Mutational analysis of a nanobody against a Micrococcales YlxR domain-containing protein

A helical tryptophan is the most distinctive residue of the site examined here, on a YlxR domain-containing protein from Micrococcales. The binder is a 117-residue nanobody. All structures are computed, and each effect comes from comparing interface scores of predicted complexes, with nothing measured.

Target: MDGGDLRAGPVRTCVGCRRRDSQHLLVRVVRSSASSSRLQVDVRHHLPGRGAWLHPEPQCLHRALSRRAFDRAFRAPVDATDVESWIAQHVPGQHQARDDRQPESGSEH

Starting nanobody: QVQLQESGGGLVQPGGSLRLSCAASGSVSSIGPMGWYRQAPGKQRELVAAINLVGLTYYADSVKGRFTISRDNAKNTVYLQMNSLKPEDTAVYYCTARLPIRGKLYWGQGTQVTVSS

Co-folded model of the target and the binder:
């Protein structure tokens, strides 16, 4: 009964927090092209290829990066820089770590 | 700590329209998805519509095509435009908001919508 608040329809697991949630509360992350290691956000859930699911929330992105969850989901080293930029651009009013910090991998954890 | 303030409910004739608003205050920079539930007397609360931070929406089948959810992230406000209202839409409508990582869910006090001739 609980834990499903705002939940309806298909359920996916967020690779960041590892909790299940309704698909409409998540964004899909896919490769930019079949041969690319770069990832992109597929907000409308319609781009082809293997996908990983993520809450569009900075905390879930941070956890996914620290756990190398994208590398695991895509079975290869991948570059989440564009996903990081997308989240920063589309999540207004964040009060995470200061913006002047460089997004070096592993520097937070 | 988030407080939700609904407005826009009332009495309307069948076929009419109402626009509900819900403004969030307090620690609002951490709010994730927002949405609307409704509860008619003797019925279970049901999710009517939801919208995430990036604008992806969900609608219950009973309201698709008639209701539109939107949000203004700068104002931390969610809206429900209700068109072509029917008597079966009569209910108390509750605004909800959820903190990130499936965090705490906050509820408004509810606003009555009555569709009656």
């Amino acid at each position: 009964m609980d834990g499903g608040d705002l939940r309806a329809g298909p359920v996916r697991t967020c690779v960041g927090c590892r909790r299940r949630d309704s698909q409409h509360l998540l964004v899909r992350v896919v490769r930019s092209s079949a041969s690319s290691s770069r990832l992109q956000v597929d907000v409308r859930h319609h781009l082809p290829g293997r996908g990983a699911w993520l809450h569009p929330e900075p905390q879930c992105l941070h956890r996914a990066l620290s756990r190398r969850a994208f590398d695991r989901a895509f079975r290869a080293p991948v570059d989440a820089t564009d996903v990081e930029s997308w989240i920063a651009q589309h999540v207004p009013g964040q009060h995470q770590a200061r913006d002047d910090r460089q997004p070096e991998s592993g520097s937070e954890h | 700590q988030v407080q939700l303030q609904e407005s826009g409910g009332g009495l309307v004739q069948p076929g009419g329209s109402l626009r509900l608003s819900c403004a969030a205050s307090g620690s609002v920079s951490s709010i994730g998805p927002m949405g609307w539930y409704r509860q008619a007397p003797g019925k279970q609360r049901e999710l009517v519509a939801a919208i995430n931070l990036v604008g992806l929406t969900y609608y219950a089948d009973s309201v698709k095509g008639r209701f539109t959810i939107s949000r203004d992230n700068a104002k931390n406000t969610v809206y429900l435009q209700m068109n072509s209202l029917k008597p079966e839409d009569t209910a108390v409508y509750y605004c909800t908001a959820r903190l990130p990582i499936r965090g705490k869910l906050y509820w408004g006090q509810g606003t009555q919508v009555t569709v009656s001739s």

Numbering is sequential along each chain and follows no antibody scheme. Initially, nanobody V54 packs against target W86 and P56, CDR3 reaches target D5, D21, E57 and Q59, and framework Y37 and L47 cover target L6. Each variant is made from, and compared with, the best design so far, called the working design. All mutations are in the nanobody.

(1) R98W replaces a CDR3 arginine that forms a salt bridge with target D21 and a hydrogen bond to the backbone of target D5. The variant is inferior by the score. In a shifted pose, the tryptophan packs on target M1, and nanobody Y37 loses its hydrogen bond to target L6. Nonpolar contact apparently cannot replace the charge pair.

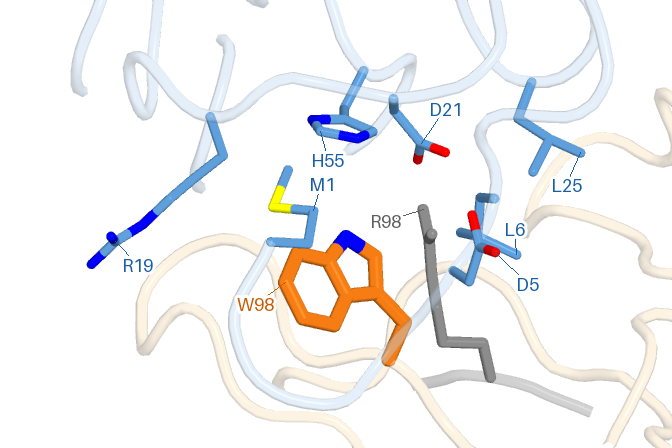
R98W near target M1, D5 and D21, with the old side chain gray, the new one orange and target residues blue. In every panel, a dashed line is a polar contact in that particular model; some don't hold up in repeat predictions, and the text doesn't count them.

(2) S30R alters a CDR1 serine with no consistent target contact. The score is essentially unchanged, and the serine stays. The arginine hydrogen-bonds to target Q59, but such a bond may gain little over contact with water.

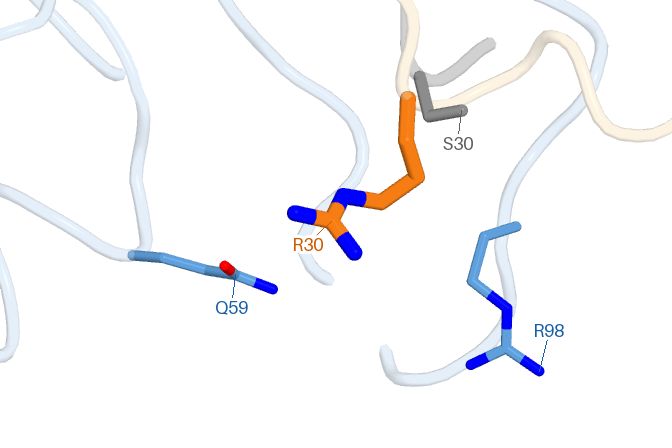
S30R with Q59 and R98 of the target.

(3) G35W puts the largest side chain on a CDR1 glycine that only grazes target L6. The modelled interaction gets much weaker. No reliable pose emerges, probably because there is too little room for an indole ring.

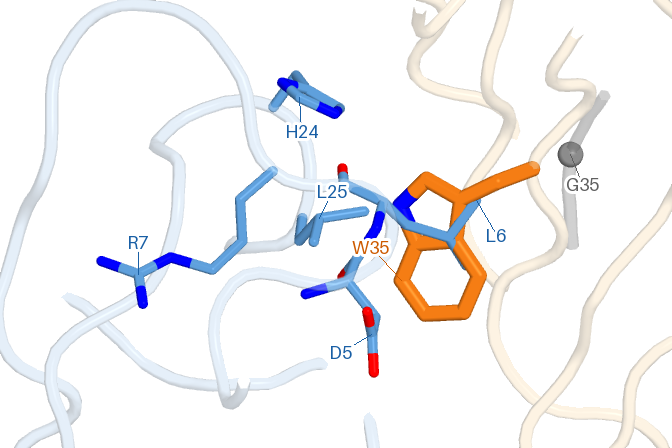
G35W overlaid on the earlier pose, near target L6 and L25.

(4) L56S shortens a CDR2 leucine in faint contact with target H24, L26, V43 and H45. The two designs score about equally, so leucine remains. Serine still brushes target H24, and the other contacts seem to contribute little.

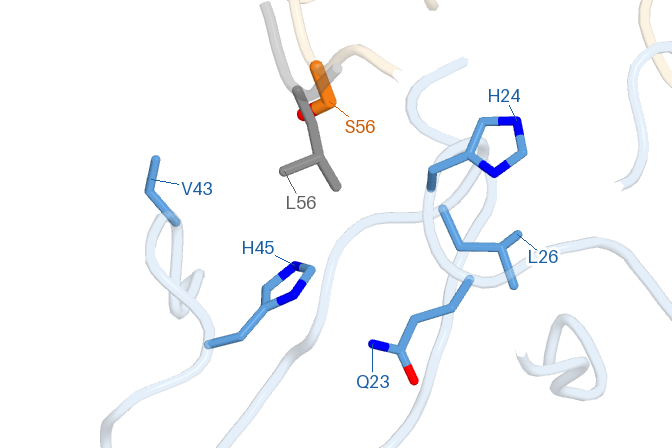
L56S beside target H24, L26, V43 and H45.

(5) Y58F, T96D and P100L are combined. In CDR2, Y58 packs on target A8 and H24; in CDR3, T96 grazes target L6 and P100 rests on target E57. By the score, the result is far inferior. The complex cannot be placed with confidence, and the loss cannot be assigned to one mutation.

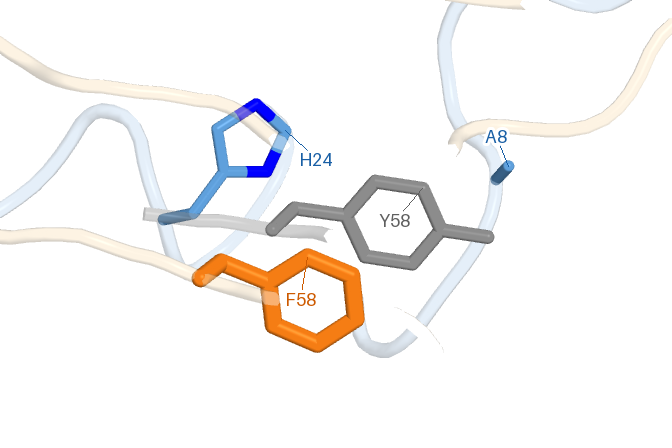
Y58F with target A8 and H24.

(6) N52D charges a CDR2 asparagine that hydrogen-bonds to the backbone of target H24. This weakens the modelled interaction greatly and leaves no dependable pose. Aspartate lacks the amide hydrogen-bond donor, and its charge may be costly to bury beside the target backbone.

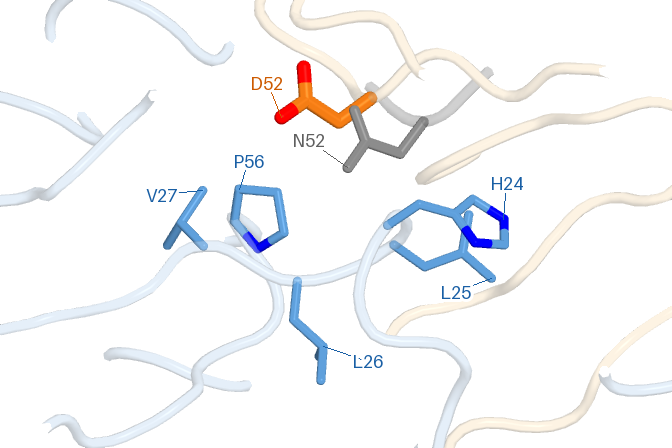
N52D near target H24, L25 and P56.

(7) G35M, L56W and L105V change a glycine that skims target L6, a leucine loosely touching target H24, L26, V43 and H45, and a CDR3 leucine packed on target D5. The combination is inferior by the score, and its pose is uncertain. Crowding at position 35 would agree with variant 3, but is not isolated here.

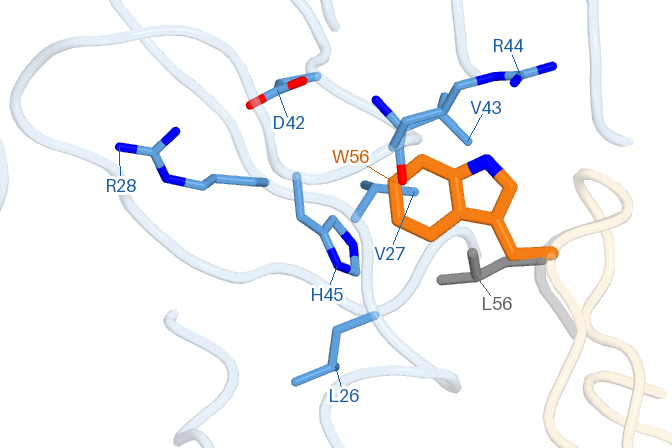
L56W overlaid on the earlier pose, near target L26, V43 and H45.

(8) N52T exchanges the asparagine bonded to the backbone of target H24 for threonine. The modelled interaction gets stronger, and this becomes the working design. Threonine packs on target L25, while neighbouring nanobody L53 gains contact with target E57. A small, neutral side chain with a methyl group seems to suit this leucine surface better than an amide or a carboxylate.

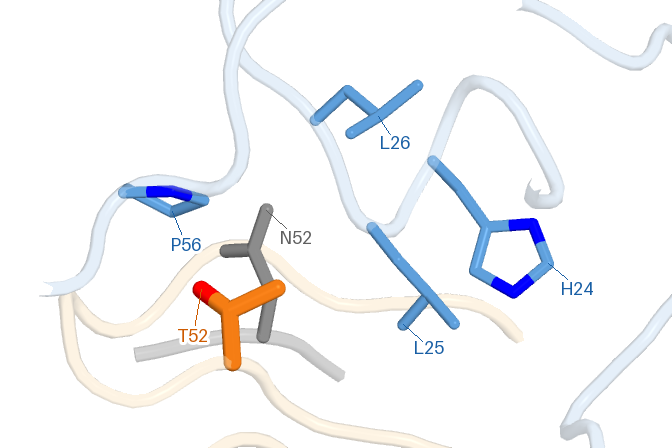
N52T with target H24, L25 and P56.

(9) P100S replaces the CDR3 proline, which now packs on target Q59. The variant is far inferior by the score and has no well-defined pose. Proline restricts the backbone as well as supplying nonpolar surface, so serine may leave the loop too flexible.

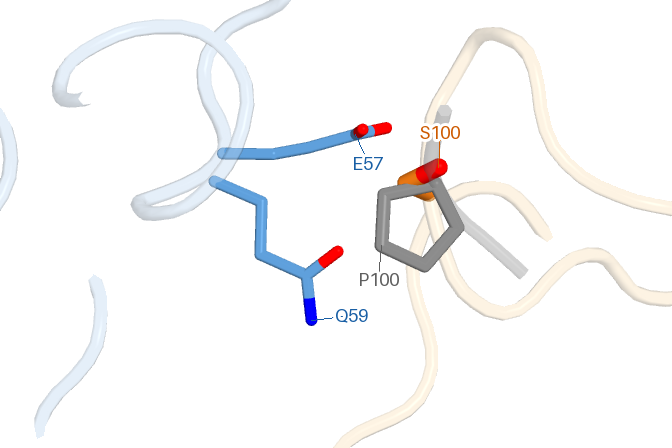
P100S overlaid on the earlier pose, beside target E57 and Q59.

(10) S30G removes a CDR1 side chain that now lightly touches target Q59 and Q94. A weaker modelled interaction results. Glycine still grazes target Q59, but the pose shifts: nanobody P100 moves from target Q59 to H55 and C60, and nanobody L105 leaves target L6. Since arginine was tolerated here, glycine's flexibility is a likelier cause than a lost contact.

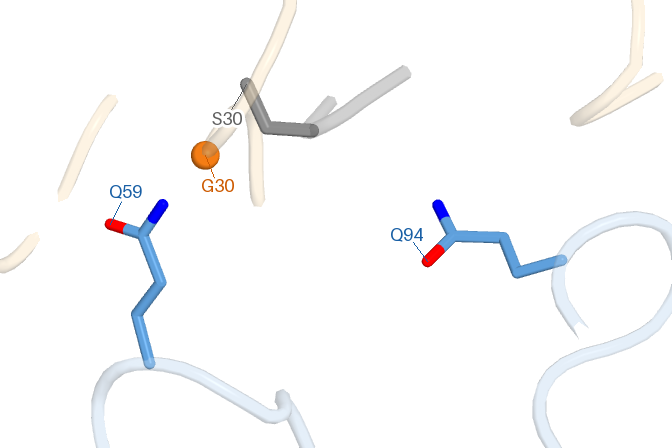
S30G near target Q59 and Q94.

(11) L56Y, Y58E and L105V are introduced together. L56 lies loosely against target H24, L26, V27 and V43, Y58 packs on target A8 and H24, and L105 on target G4 and L6. The modelled interaction becomes far weaker. Without a trustworthy pose, the contacts offer no explanation, and the three effects remain inseparable.

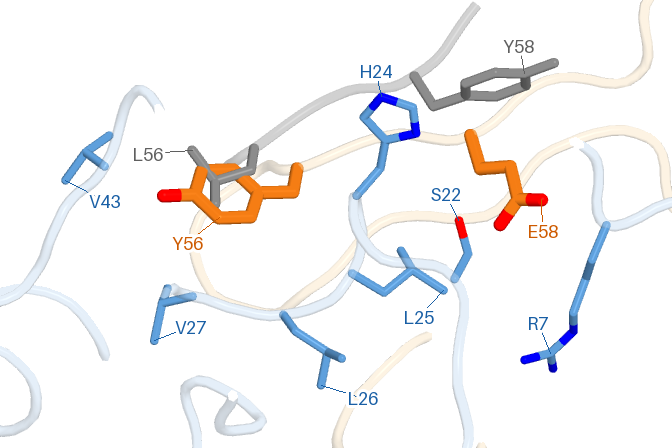
L56Y and Y58E with target S22, H24, L26 and V43.

(12) T52R, V54L and P100F enlarge three residues that pack, respectively, on target L25, on target P56, W86 and H90, and on target Q59. This variant ranks far inferior by the score, with no settled pose. Overfilling of snug sites is plausible, although any one mutation could be responsible.

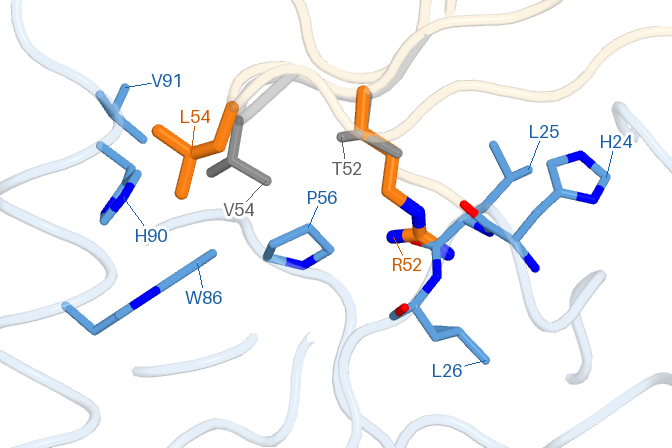
T52R and V54L overlaid on the earlier pose, near target L25, P56, W86 and H90.

(13) T52P substitutes proline for the threonine packed on target L25. The modelled interaction weakens sharply. Proline only skims target H24 and L25, and in the shifted pose nanobody L53, P100 and I101 lose their packing on target E57, Q59 and C60, respectively. The ring probably distorts CDR2, so small size alone is insufficient here.

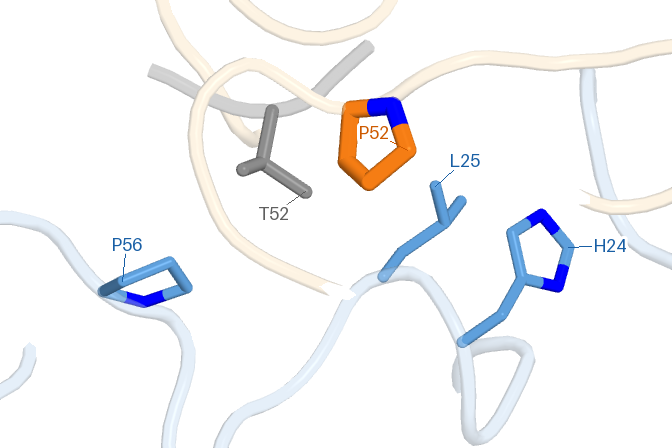
T52P beside target H24, L25 and P56.

(14) T96R lengthens and charges a CDR3 residue in marginal contact with target L6. By the score, it is greatly inferior. The arginine forms salt bridges with target D5 and D21, but the pose shifts, nanobody Y37 and L47 lose target L6, and nanobody I101 loses target C60. The new charge pairs appear to cost more in packing than they return.

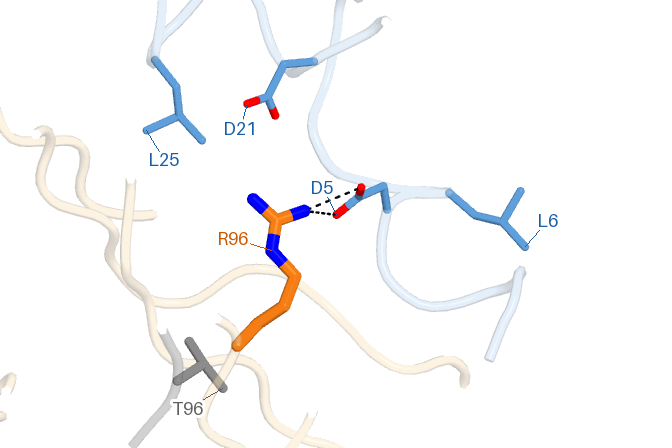
T96R with target D5, L6 and D21.

(15) R98L puts leucine in place of the arginine paired with target D21. The modelled interaction gets weaker. Leucine packs on target R19, and the pose moves, taking nanobody P100 from target Q59 to C60. Two different hydrophobic replacements have now scored lower, suggesting that the salt bridge helps position CDR3.

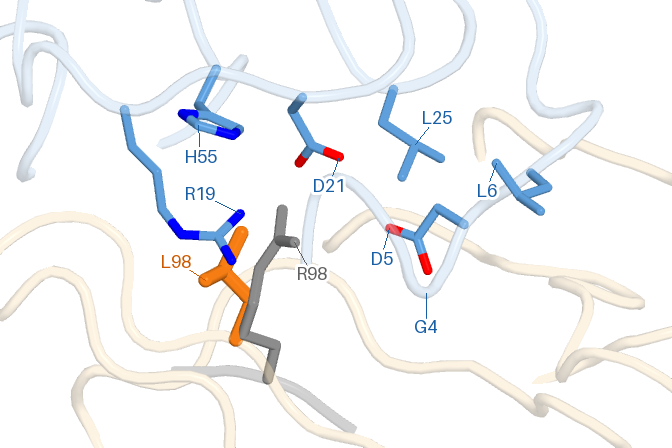
R98L near target R19, D21 and H55.

(16) R102D reverses the charge of a CDR3 arginine that just reaches target R19. The variant is inferior by the score. Despite its complementary charge, aspartate finds no steady partner, and nanobody P100 and I101 lose their packing on target Q59 and C60. The carboxylate may unsettle the loop.

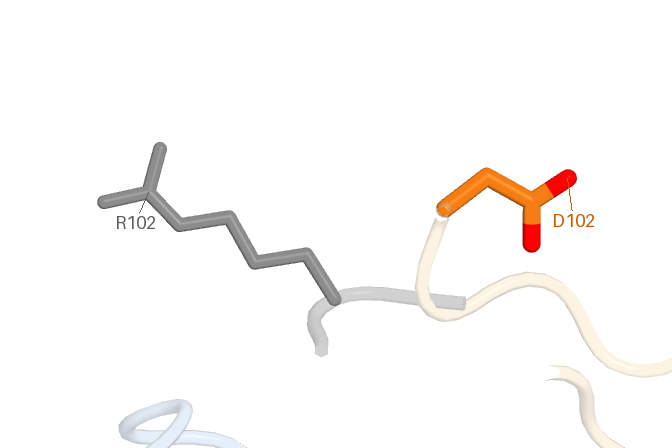
R102D, with the old binder overlaid on the new pose and no target residue near enough to draw.

(17) R102S gives the same arginine, at the edge of target R19, a small neutral replacement. The modelled interaction gets much stronger, and the variant becomes the working design. The serine's backbone hydrogen-bonds to target R19, and nanobody P100 gains packing on target E57. Removing bulk and like charge may let the loop approach; given the aspartate result, neutrality seems to matter too.

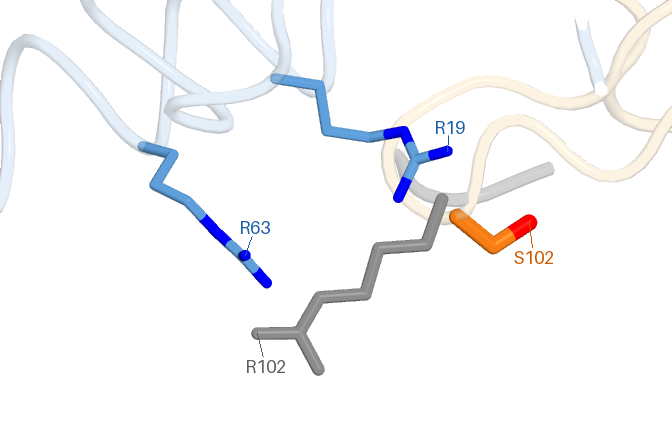
R102S with target R19 and R63.

(18) P33I, T57S and Y58D are combined. In CDR1, P33 packs on target L6 and L25; in CDR2, T57 has no lasting contact and Y58 packs on target A8 and H24. The variant is superior by the score, and all three mutations are kept. I33 packs on target M1 and L25, S57 brushes target H24 and L25, and D58 packs on both while hydrogen-bonding to target S22. The pose shifts, bringing nanobody Y37, A50 and I101 against target M1, L25 and C17, respectively. Fuller nonpolar packing and the new hydrogen bond may both help, but no single mutation can be credited.

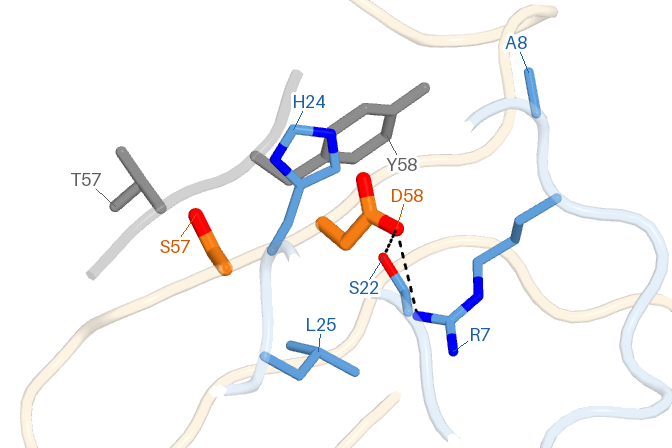
T57S and Y58D beside target S22, H24 and L25.

The best design overall carries P33I, N52T, T57S, Y58D and R102S. It is far superior to the start by the score, and its interface is predicted with confidence.

Final nanobody: QVQLQESGGGLVQPGGSLRLSCAASGSVSSIGIMGWYRQAPGKQRELVAAITLVGLSDYADSVKGRFTISRDNAKNTVYLQMNSLKPEDTAVYYCTARLPISGKLYWGQGTQVTVSS

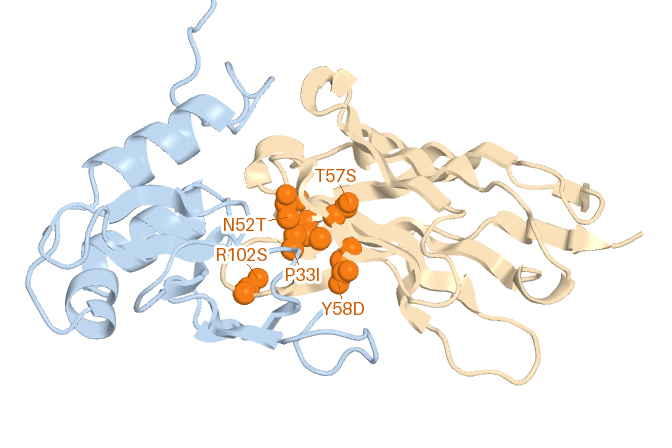
The final complex, with the target pale blue, the nanobody pale orange and side chains that differ from the start as orange spheres.

The predictions favor compact, uncharged side chains around target L25, supplied by nanobody I33, A50 and T52, with threonine the best residue tested at 52. Nanobody D58 borders this patch and bonds to target S22. Nanobody V54 meets target P56, W86, H90 and V91, while nanobody Y37, L47 and L105 gather around target M1. These nonpolar contacts describe the final model, but their individual contributions are untested.

In CDR3, the predictions favor arginine at 98 to pair with target D21, proline at 100 against target E57 and Q59, and a small neutral residue at 102, whose backbone bonds to target R19. Between the last two, nanobody I101 packs on target C17, Q59, C60 and R63.

The modelled results argue against bulk at nanobody position 35, aspartate or proline at 52, arginine at 96, hydrophobic replacements at 98, charge at 102, glycine at 30 and serine at 100. Added hydrogen bonds and salt bridges are no guarantee of stronger predicted binding, particularly when existing packing is lost.